# Editing a minibinder against a bacterial VRR-NUC protein

A tryptophan sits where a strand of the target gives way to a loop, offering both a broad ring to pack against and a hydrogen bond donor. The target is a bacterial VRR-NUC domain-containing protein, possibly just one domain of it. An 86-residue, three-helix minibinder is modelled across that strand, the loop and a nearby helix.

Target sequence: MRESKIESYLVREVKKLKGLCLKWVSPGTRGVPDRIVIMPKGKTYYVEMKQPNGRVDPLQQYMHKQLTNRDHQVFTLWTKEQVNEFIKKVGD

Starting binder: GLSDEELDELIDREIQKNAKSIYAEAAEYRKHFPNSSAKEAMLYALSLFQAEMIVKLAKEDPNATEESVEALQRRILRRARKILLQ

The predicted pose of the binder on its target:
């Protein structure tokens, strides 16, 4: 599946902050978040990109819970405005 | 940096060190998704291992780029699947 316009926007904004916005490359595995964001000083964020009417399905919910149980930060982003809020939070 | 051989040794050592935890994670997955196959559950558990290893290694490499880390993702997953899914 090709990258959406909002996902591309996220990638560009993370790069402006000198972060890495990695696609999670795991062929054959469903439910992994779309991106692993690693910011300077090593703070890590897991990001699920959703189409405007998209839902977090049960497999994604399970994966998100396993990540949060390990004290990882997980964000689900549907809109450009939510991407802006995410960028503001991680760019401090 | 690590040579290719040093990197592979590190990856393989981490896979072996974490094998029991990976199998335990796959078992927990199947508990939540009882219609899943053993292979599906292992692929899932390996993705968690891969992500954890990637984050650790990328944090330690000041020259990391998206491209180099994507290559590392593929390398880790390939080795882990070969060793644990044979």
């Amino acid at each position: 599946m090709r990258e959406s316009k909002i996902e591309s926007y996220l990638v560009r904004e993370v790069k402006k902050l000198k972060g890495l916005c990695l696609k999670w490359v795991s062929p054959g595995t469903r439910g992994v978040p779309d991106r692993i964001v690693i910011m300077p000083k090593g703070k890590t964020y897991y990001v699920e990109m959703k189409q405007p009417n998209g839902r977090v399905d049960p497999l994604q919910q399970y994966m998100h819970k396993q990540l949060t149980n390990r004290d990882h930060q997980v964000f689900t982003l549907w809109t450009k405005e939510q991407v802006n809020e995410f960028i503001k939070k991680v760019g401090d | 940096g690590l040579s290719d051989e040093e990197l592979d040794e590190l990856i393989d050592r981490e896979i072996q060190k974490n094998a029991k935890s990976i199998y335990a994670e796959a078992a927990e997955y199947r508990k939540h998704f009882p219609n899943s196959s053993a292979k599906e559950a292992m692929l899932y558990a390996l993705s968690l291992f891969q992500a954890e290893m990637i984050v650790k290694l990328a944090k330690e490499d000041p020259n990391a780029t998206e491209e180099s880390v994507e290559a590392l993702q593929r390398r880790i997953l390939r080795r882990a699947r070969k060793i644990l899914l044979q």

Every structure and outcome here is computed rather than measured, with each effect inferred by comparing predicted interfaces. Each design is built on, and compared with, the running best, initially the starting binder.

## 1. Ala64 to Ile

Changing the binder's Ala64 to Ile sends computed binding sharply down. This loop alanine only grazes the target's Leu20, and with isoleucine the binder cannot be placed reliably. The loop may have little room for a branched side chain, but there are no dependable new contacts to check.

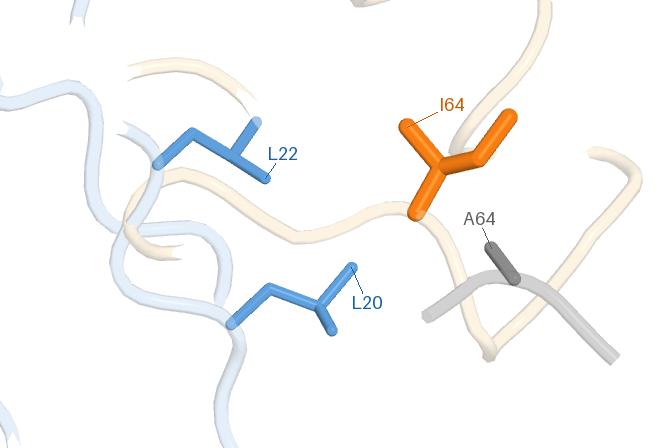
Ala64 to Ile, overlaid on the earlier pose, with the old side chain gray, the new one orange and target Leu20 and Leu22 blue. Dashes in these pictures mark polar contacts in a single prediction; the discussion ignores those that don't recur across predictions.

## 2. Ala64 to Ile, Val69 to Ile

A binder combining Ala64 to Ile with Val69 to Ile ranks far lower. Val69, in the third helix, originally rests on the target's Leu22, and again the variant has no reliable placement. Since Ile64 causes that on its own, this says little about Ile69.

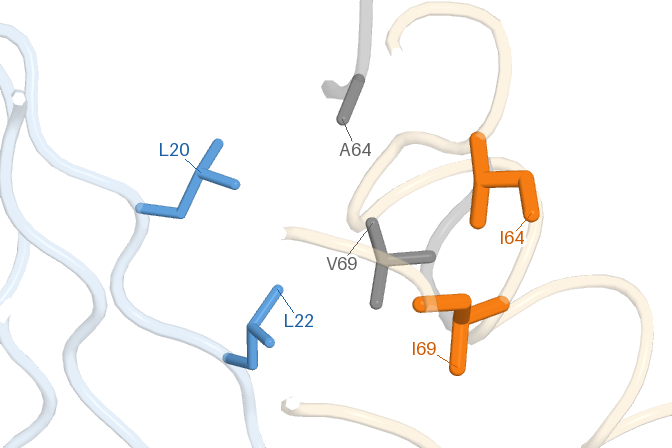
Val69 to Ile and Ala64 to Ile, overlaid on the earlier pose beside target Leu20 and Leu22.

## 3. Phe33 to Tyr, Lys59 to Leu

With Phe33 to Tyr and Lys59 to Leu, the binder is predicted to bind much worse. Either ring at loop position 33 lies against the target's Leu59 and Tyr62. In the binder's second helix, the new leucine touches target Ile38 and Gly42 but cannot make lysine's hydrogen bond to the Gly42 backbone. These modest shifts do not clearly explain the drop.

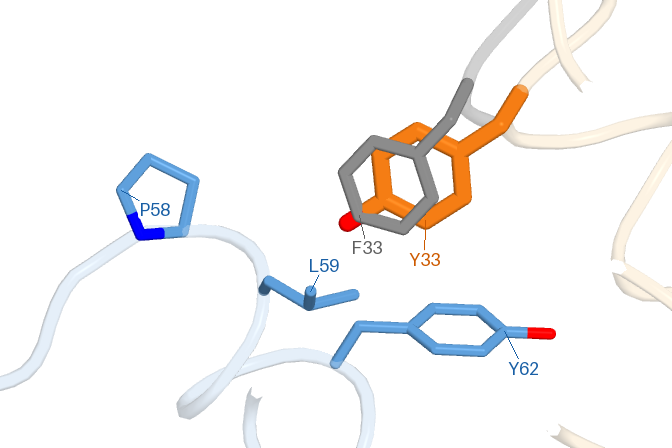
Phe33 to Tyr beside target Pro58, Leu59 and Tyr62.

## 4. Thr65 to Val, Glu70 to Tyr

Computed binding goes down steeply with the binder edits Thr65 to Val and Glu70 to Tyr. Beforehand, the loop threonine brushes target Leu20 and the helical glutamate leans on target Val25. Afterwards, the binder's position is uncertain. Both edits reduce polarity, and either could be responsible.

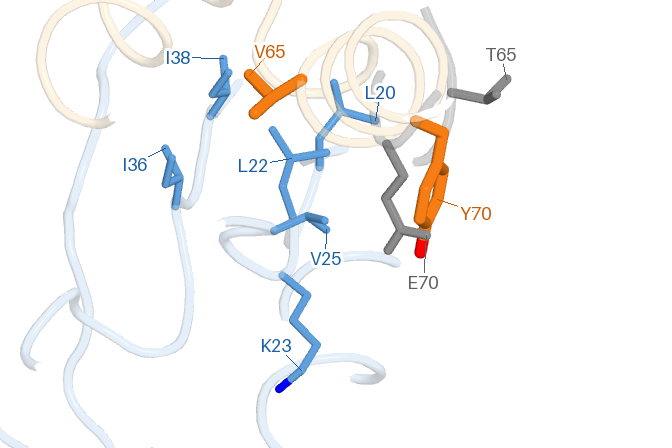
Glu70 to Tyr and Thr65 to Val, overlaid on the earlier pose near target Leu20, Leu22, Lys23 and Val25.

## 5. Lys59 to Gly, Glu66 to Phe

The binder carrying Lys59 to Gly and Glu66 to Phe ranks much lower. Glu66, in the third helix, forms a salt bridge with target Lys15 and a hydrogen bond to the backbone of target Cys21. Phenylalanine can make neither, keeping only the packing against target Leu22. Glycine also gives up the hydrogen bond to target Gly42, so both edits may contribute.

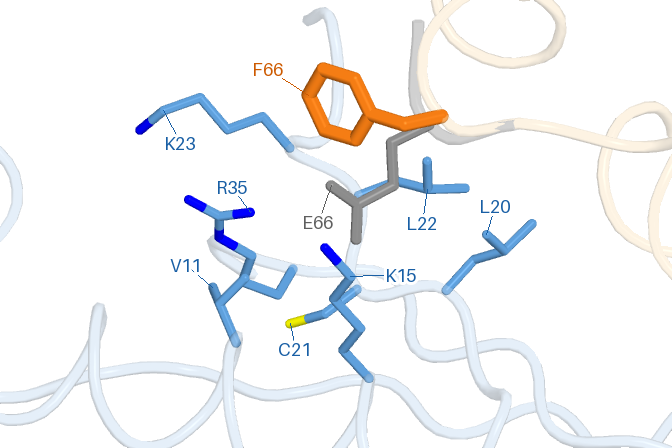
Glu66 to Phe near target Lys15, Cys21 and Leu22.

## 6. Glu40 to Gln, Ala51 to Leu

Editing Glu40 to Gln and Ala51 to Leu in the binder's second helix brings computed binding down. Alanine touches the target's tryptophan, Trp24, while leucine also reaches target Ile36, Tyr46 and Leu67. Neutral glutamine, however, loses the salt bridge to target Arg30. That loss may outweigh the extra packing, or leucine may crowd the site.

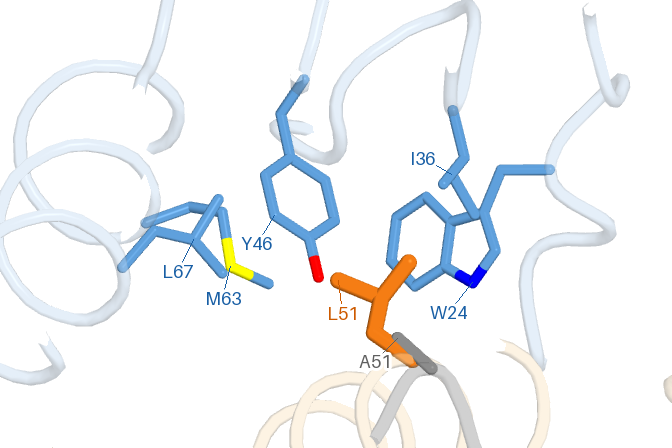
Ala51 to Leu among target Trp24, Ile36, Tyr46 and Leu67.

## 7. Gln50 to Phe, Glu66 to Asp

After Gln50 to Phe and Glu66 to Asp, the binder is predicted to bind far worse. Position 50, in the second helix, trades hydrogen bonds with target Trp24 and Val25 for packing against target Pro27, whose backbone loses its bond to binder Arg81. The shorter acid at 66 switches to the target's Arg35 and Lys23 backbone. Either rearrangement could be costly.

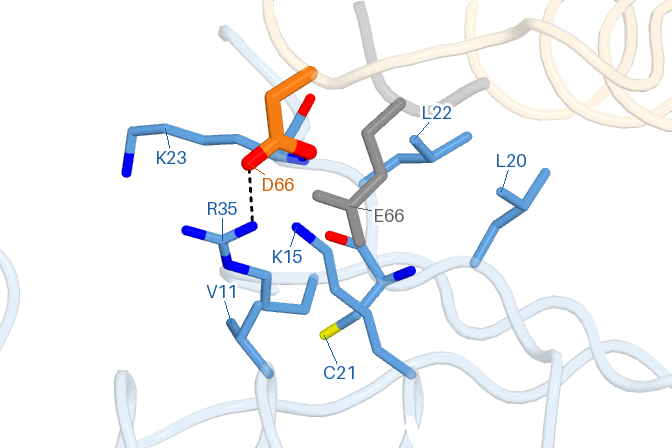
Glu66 to Asp with target Lys15, Cys21, Lys23 and Arg35.

## 8. Tyr44 to Met, Lys59 to Ile

With Tyr44 to Met and Lys59 to Ile, both in the second helix, the binder ranks higher. Methionine keeps tyrosine's contacts with target Tyr62 and Met63, while isoleucine stays against target Gly42 without the hydrogen bond. Elsewhere, binder Tyr29 and Glu52 gain hydrogen bonds to target Tyr62 and His72 respectively, and binder Leu48 reaches target Gln66.

Flexible methionine may let the helices settle together, though neither edit is tested alone. Both carry forward in the new running best.

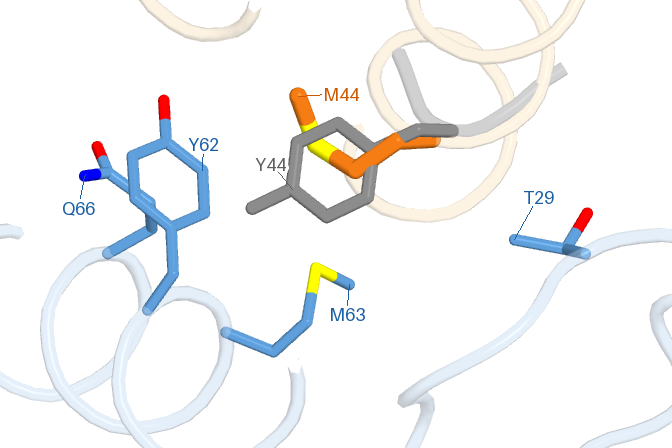
Tyr44 to Met beside target Thr29, Tyr62, Met63 and Gln66.

## 9. Ser21 to Ala, Ser47 to Ala

The binder edits Ser21 to Ala and Ser47 to Ala leave computed binding about level. Position 21, in the first helix, has no lasting target contact either way. Position 47 loses hydrogen bonds to target Ser26 and Thr29, but binder Leu43 gains a backbone hydrogen bond to that threonine, perhaps compensating. The running best keeps both serines.

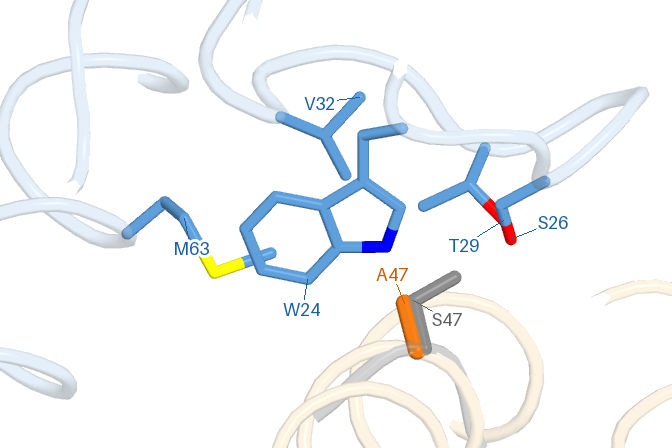
Ser47 to Ala near target Trp24, Ser26 and Thr29.

## 10. Glu66 to Tyr, Arg81 to Ser

Pairing Glu66 to Tyr with Arg81 to Ser gives a binder that ranks far lower. Tyrosine preserves the hydrogen bond to target Cys21 and lies along the same strand. Serine, much shorter than arginine, loses the third helix's bonds to target Pro27 and Thr29, and binder Ser47 also lets go of that loop. A looser hold on the loop is a plausible cause, though tyrosine may share the blame.

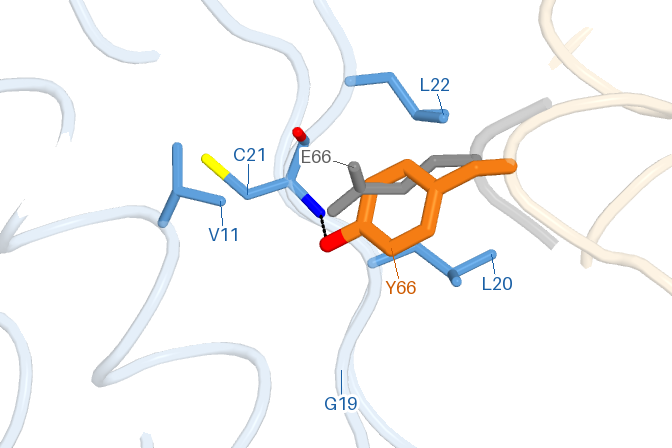
Glu66 to Tyr beside target Leu20, Cys21 and Leu22.

## 11. Leu48 to Asn, Arg74 to Phe

Computed binding goes down heavily when the binder takes Leu48 to Asn and Arg74 to Phe. Leucine nestles among Met63, Gln66, Leu67 and Arg70 on the target helix, which asparagine hardly reaches. Position 74 touches target Val25 either way. Putting a polar amide in place of that nonpolar packing looks the likelier cause, but it is not isolated.

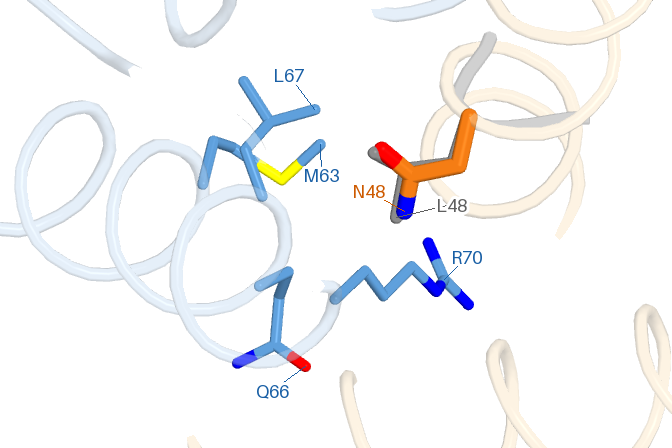
Leu48 to Asn facing target Met63, Gln66, Leu67 and Arg70.

## 12. Gln73 to Trp

The binder is predicted to bind better with Gln73 to Trp in its third helix. Glutamine hydrogen bonds to the target backbone at Lys23 and Val25. Tryptophan keeps the first bond and spreads over target Trp24, Val25 and Ile36. That broader packing seems to outweigh the hydrogen bonds lost here and at binder Ser47 and Gln50. Trp73 joins the running best.

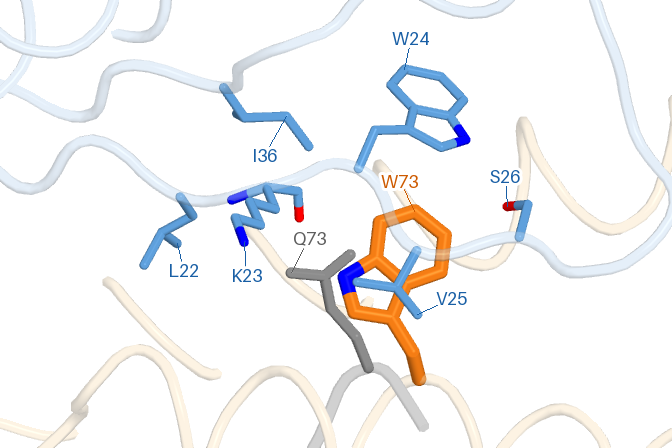
Gln73 to Trp among target Lys23, Trp24, Val25 and Ile36.

## 13. Tyr29 to Phe, Gln50 to Lys

A binder with Tyr29 to Phe and Gln50 to Lys ranks about the same. Phenylalanine retains the first helix's contacts with target Leu59 and Tyr62, including the backbone hydrogen bond, suggesting the hydroxyl is dispensable. Gln50 now only skims the target loop, as does lysine. Neither edit is kept.

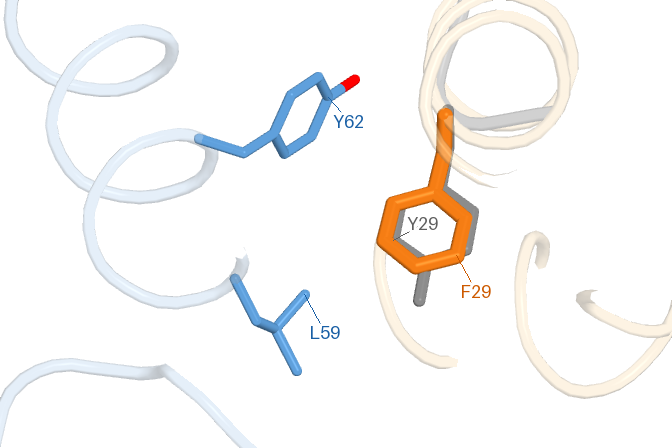
Tyr29 to Phe beside target Leu59 and Tyr62.

## 14. Ile54 to Ala

Trimming the binder's Ile54 to Ala takes computed binding down. Neither residue at this second-helix position consistently touches the target, so the effect is presumably indirect. Binder Trp73 loses its hydrogen bond to target Lys23, while binder Glu66 leaves target Arg35 for Lys15, Leu20 and Cys21. The running best is unchanged.

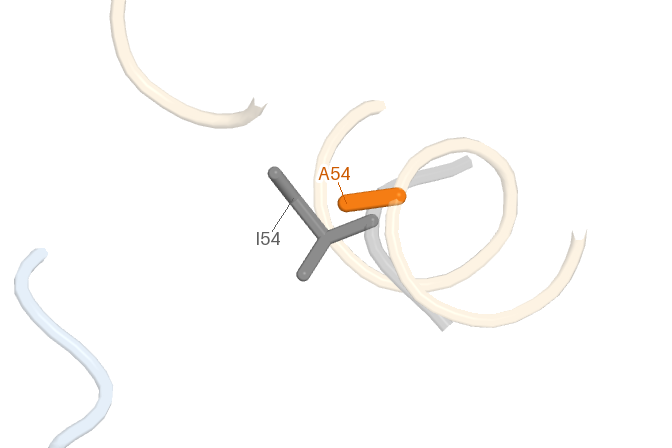
Ile54 to Ala, with no target residue close enough to draw.

## 15. Ile54 to Ala, Trp73 to Gln

Combining Ile54 to Ala with Trp73 to Gln makes the binder rank higher, and it becomes the running best. Ala54 still has no regular target contact. Gln73 gives up target Ile36 but bonds to the backbone of both target Lys23 and Val25. Binder Gln50 and Glu66 regain bonds to the target backbone too, although binder Leu48 loses some packing.

This is design 8 plus Ala54, so alanine helps alongside Gln73 and hurts alongside Trp73. Perhaps it shifts the binder's helices in a way that suits only the smaller side chain.

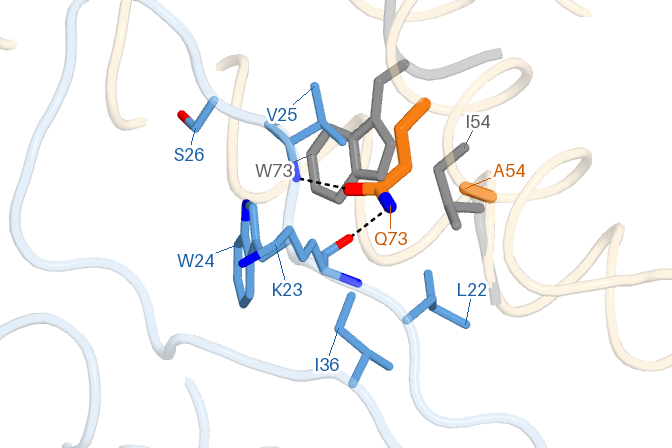
Trp73 to Gln and Ile54 to Ala, with target Lys23, Trp24, Val25 and Ile36.

## 16. Tyr29 to Ala, Met44 to Leu

Computed binding holds roughly steady with the binder edits Tyr29 to Ala and Met44 to Leu. Alanine keeps its packing and backbone hydrogen bond with target Tyr62 but loses target Leu59. The new leucine picks up that residue in place of target Thr29 and stays on target Met63, possibly making up the difference. Neither edit carries forward.

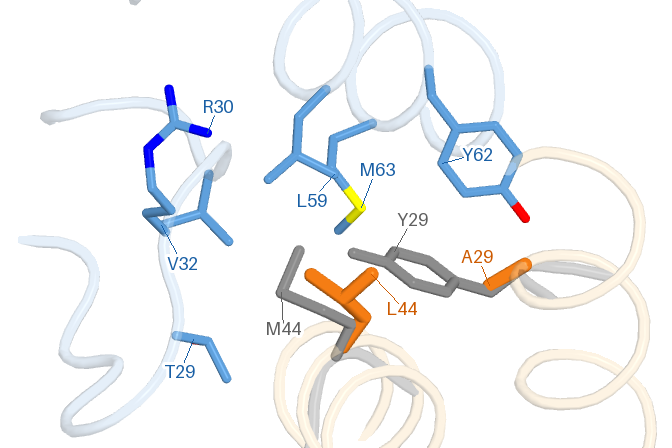
Met44 to Leu and Tyr29 to Ala near target Thr29, Leu59, Tyr62 and Met63.

## What this target wants

Design 15 is the overall best. It carries Tyr44 to Met, Ile54 to Ala and Lys59 to Ile, ranks far higher than the start and has a confidently predicted interface.

Final binder: GLSDEELDELIDREIQKNAKSIYAEAAEYRKHFPNSSAKEAMLMALSLFQAEMAVKLAIEDPNATEESVEALQRRILRRARKILLQ

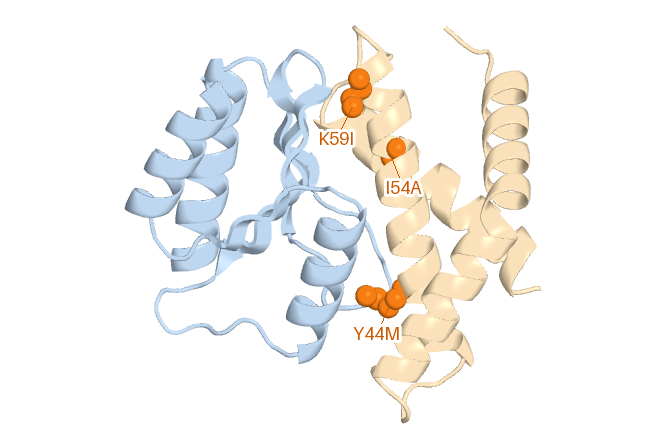
The final complex, with the target pale blue, the binder pale orange and side chains that differ from the start as orange spheres.

Along the target's strand and loop, from Cys21 to Pro27, the predictions favor side chains that hydrogen bond to the backbone: binder Gln50, Glu66, Glu70, Gln73 and Arg81. The binder's small Ala51 rests against target Trp24. Binder positions 54 and 73 are best chosen together, with alanine and glutamine ahead of isoleucine and tryptophan.

Against the target helix, they favor nonpolar packing from binder Phe33, Met44 and Leu48, with binder Glu25 and Glu52 pairing with target Arg70. Nearby, binder Ile59 covers target Gly42 without needing a hydrogen bond. Binder positions 29 and 47 appear tolerant of smaller side chains.

The clearest thing to avoid is isoleucine at binder position 64. The predictions also disfavor designs that replace binder Glu40 or Glu66, shorten Arg81 or make Leu48 polar, though each of those edits is seen only alongside another.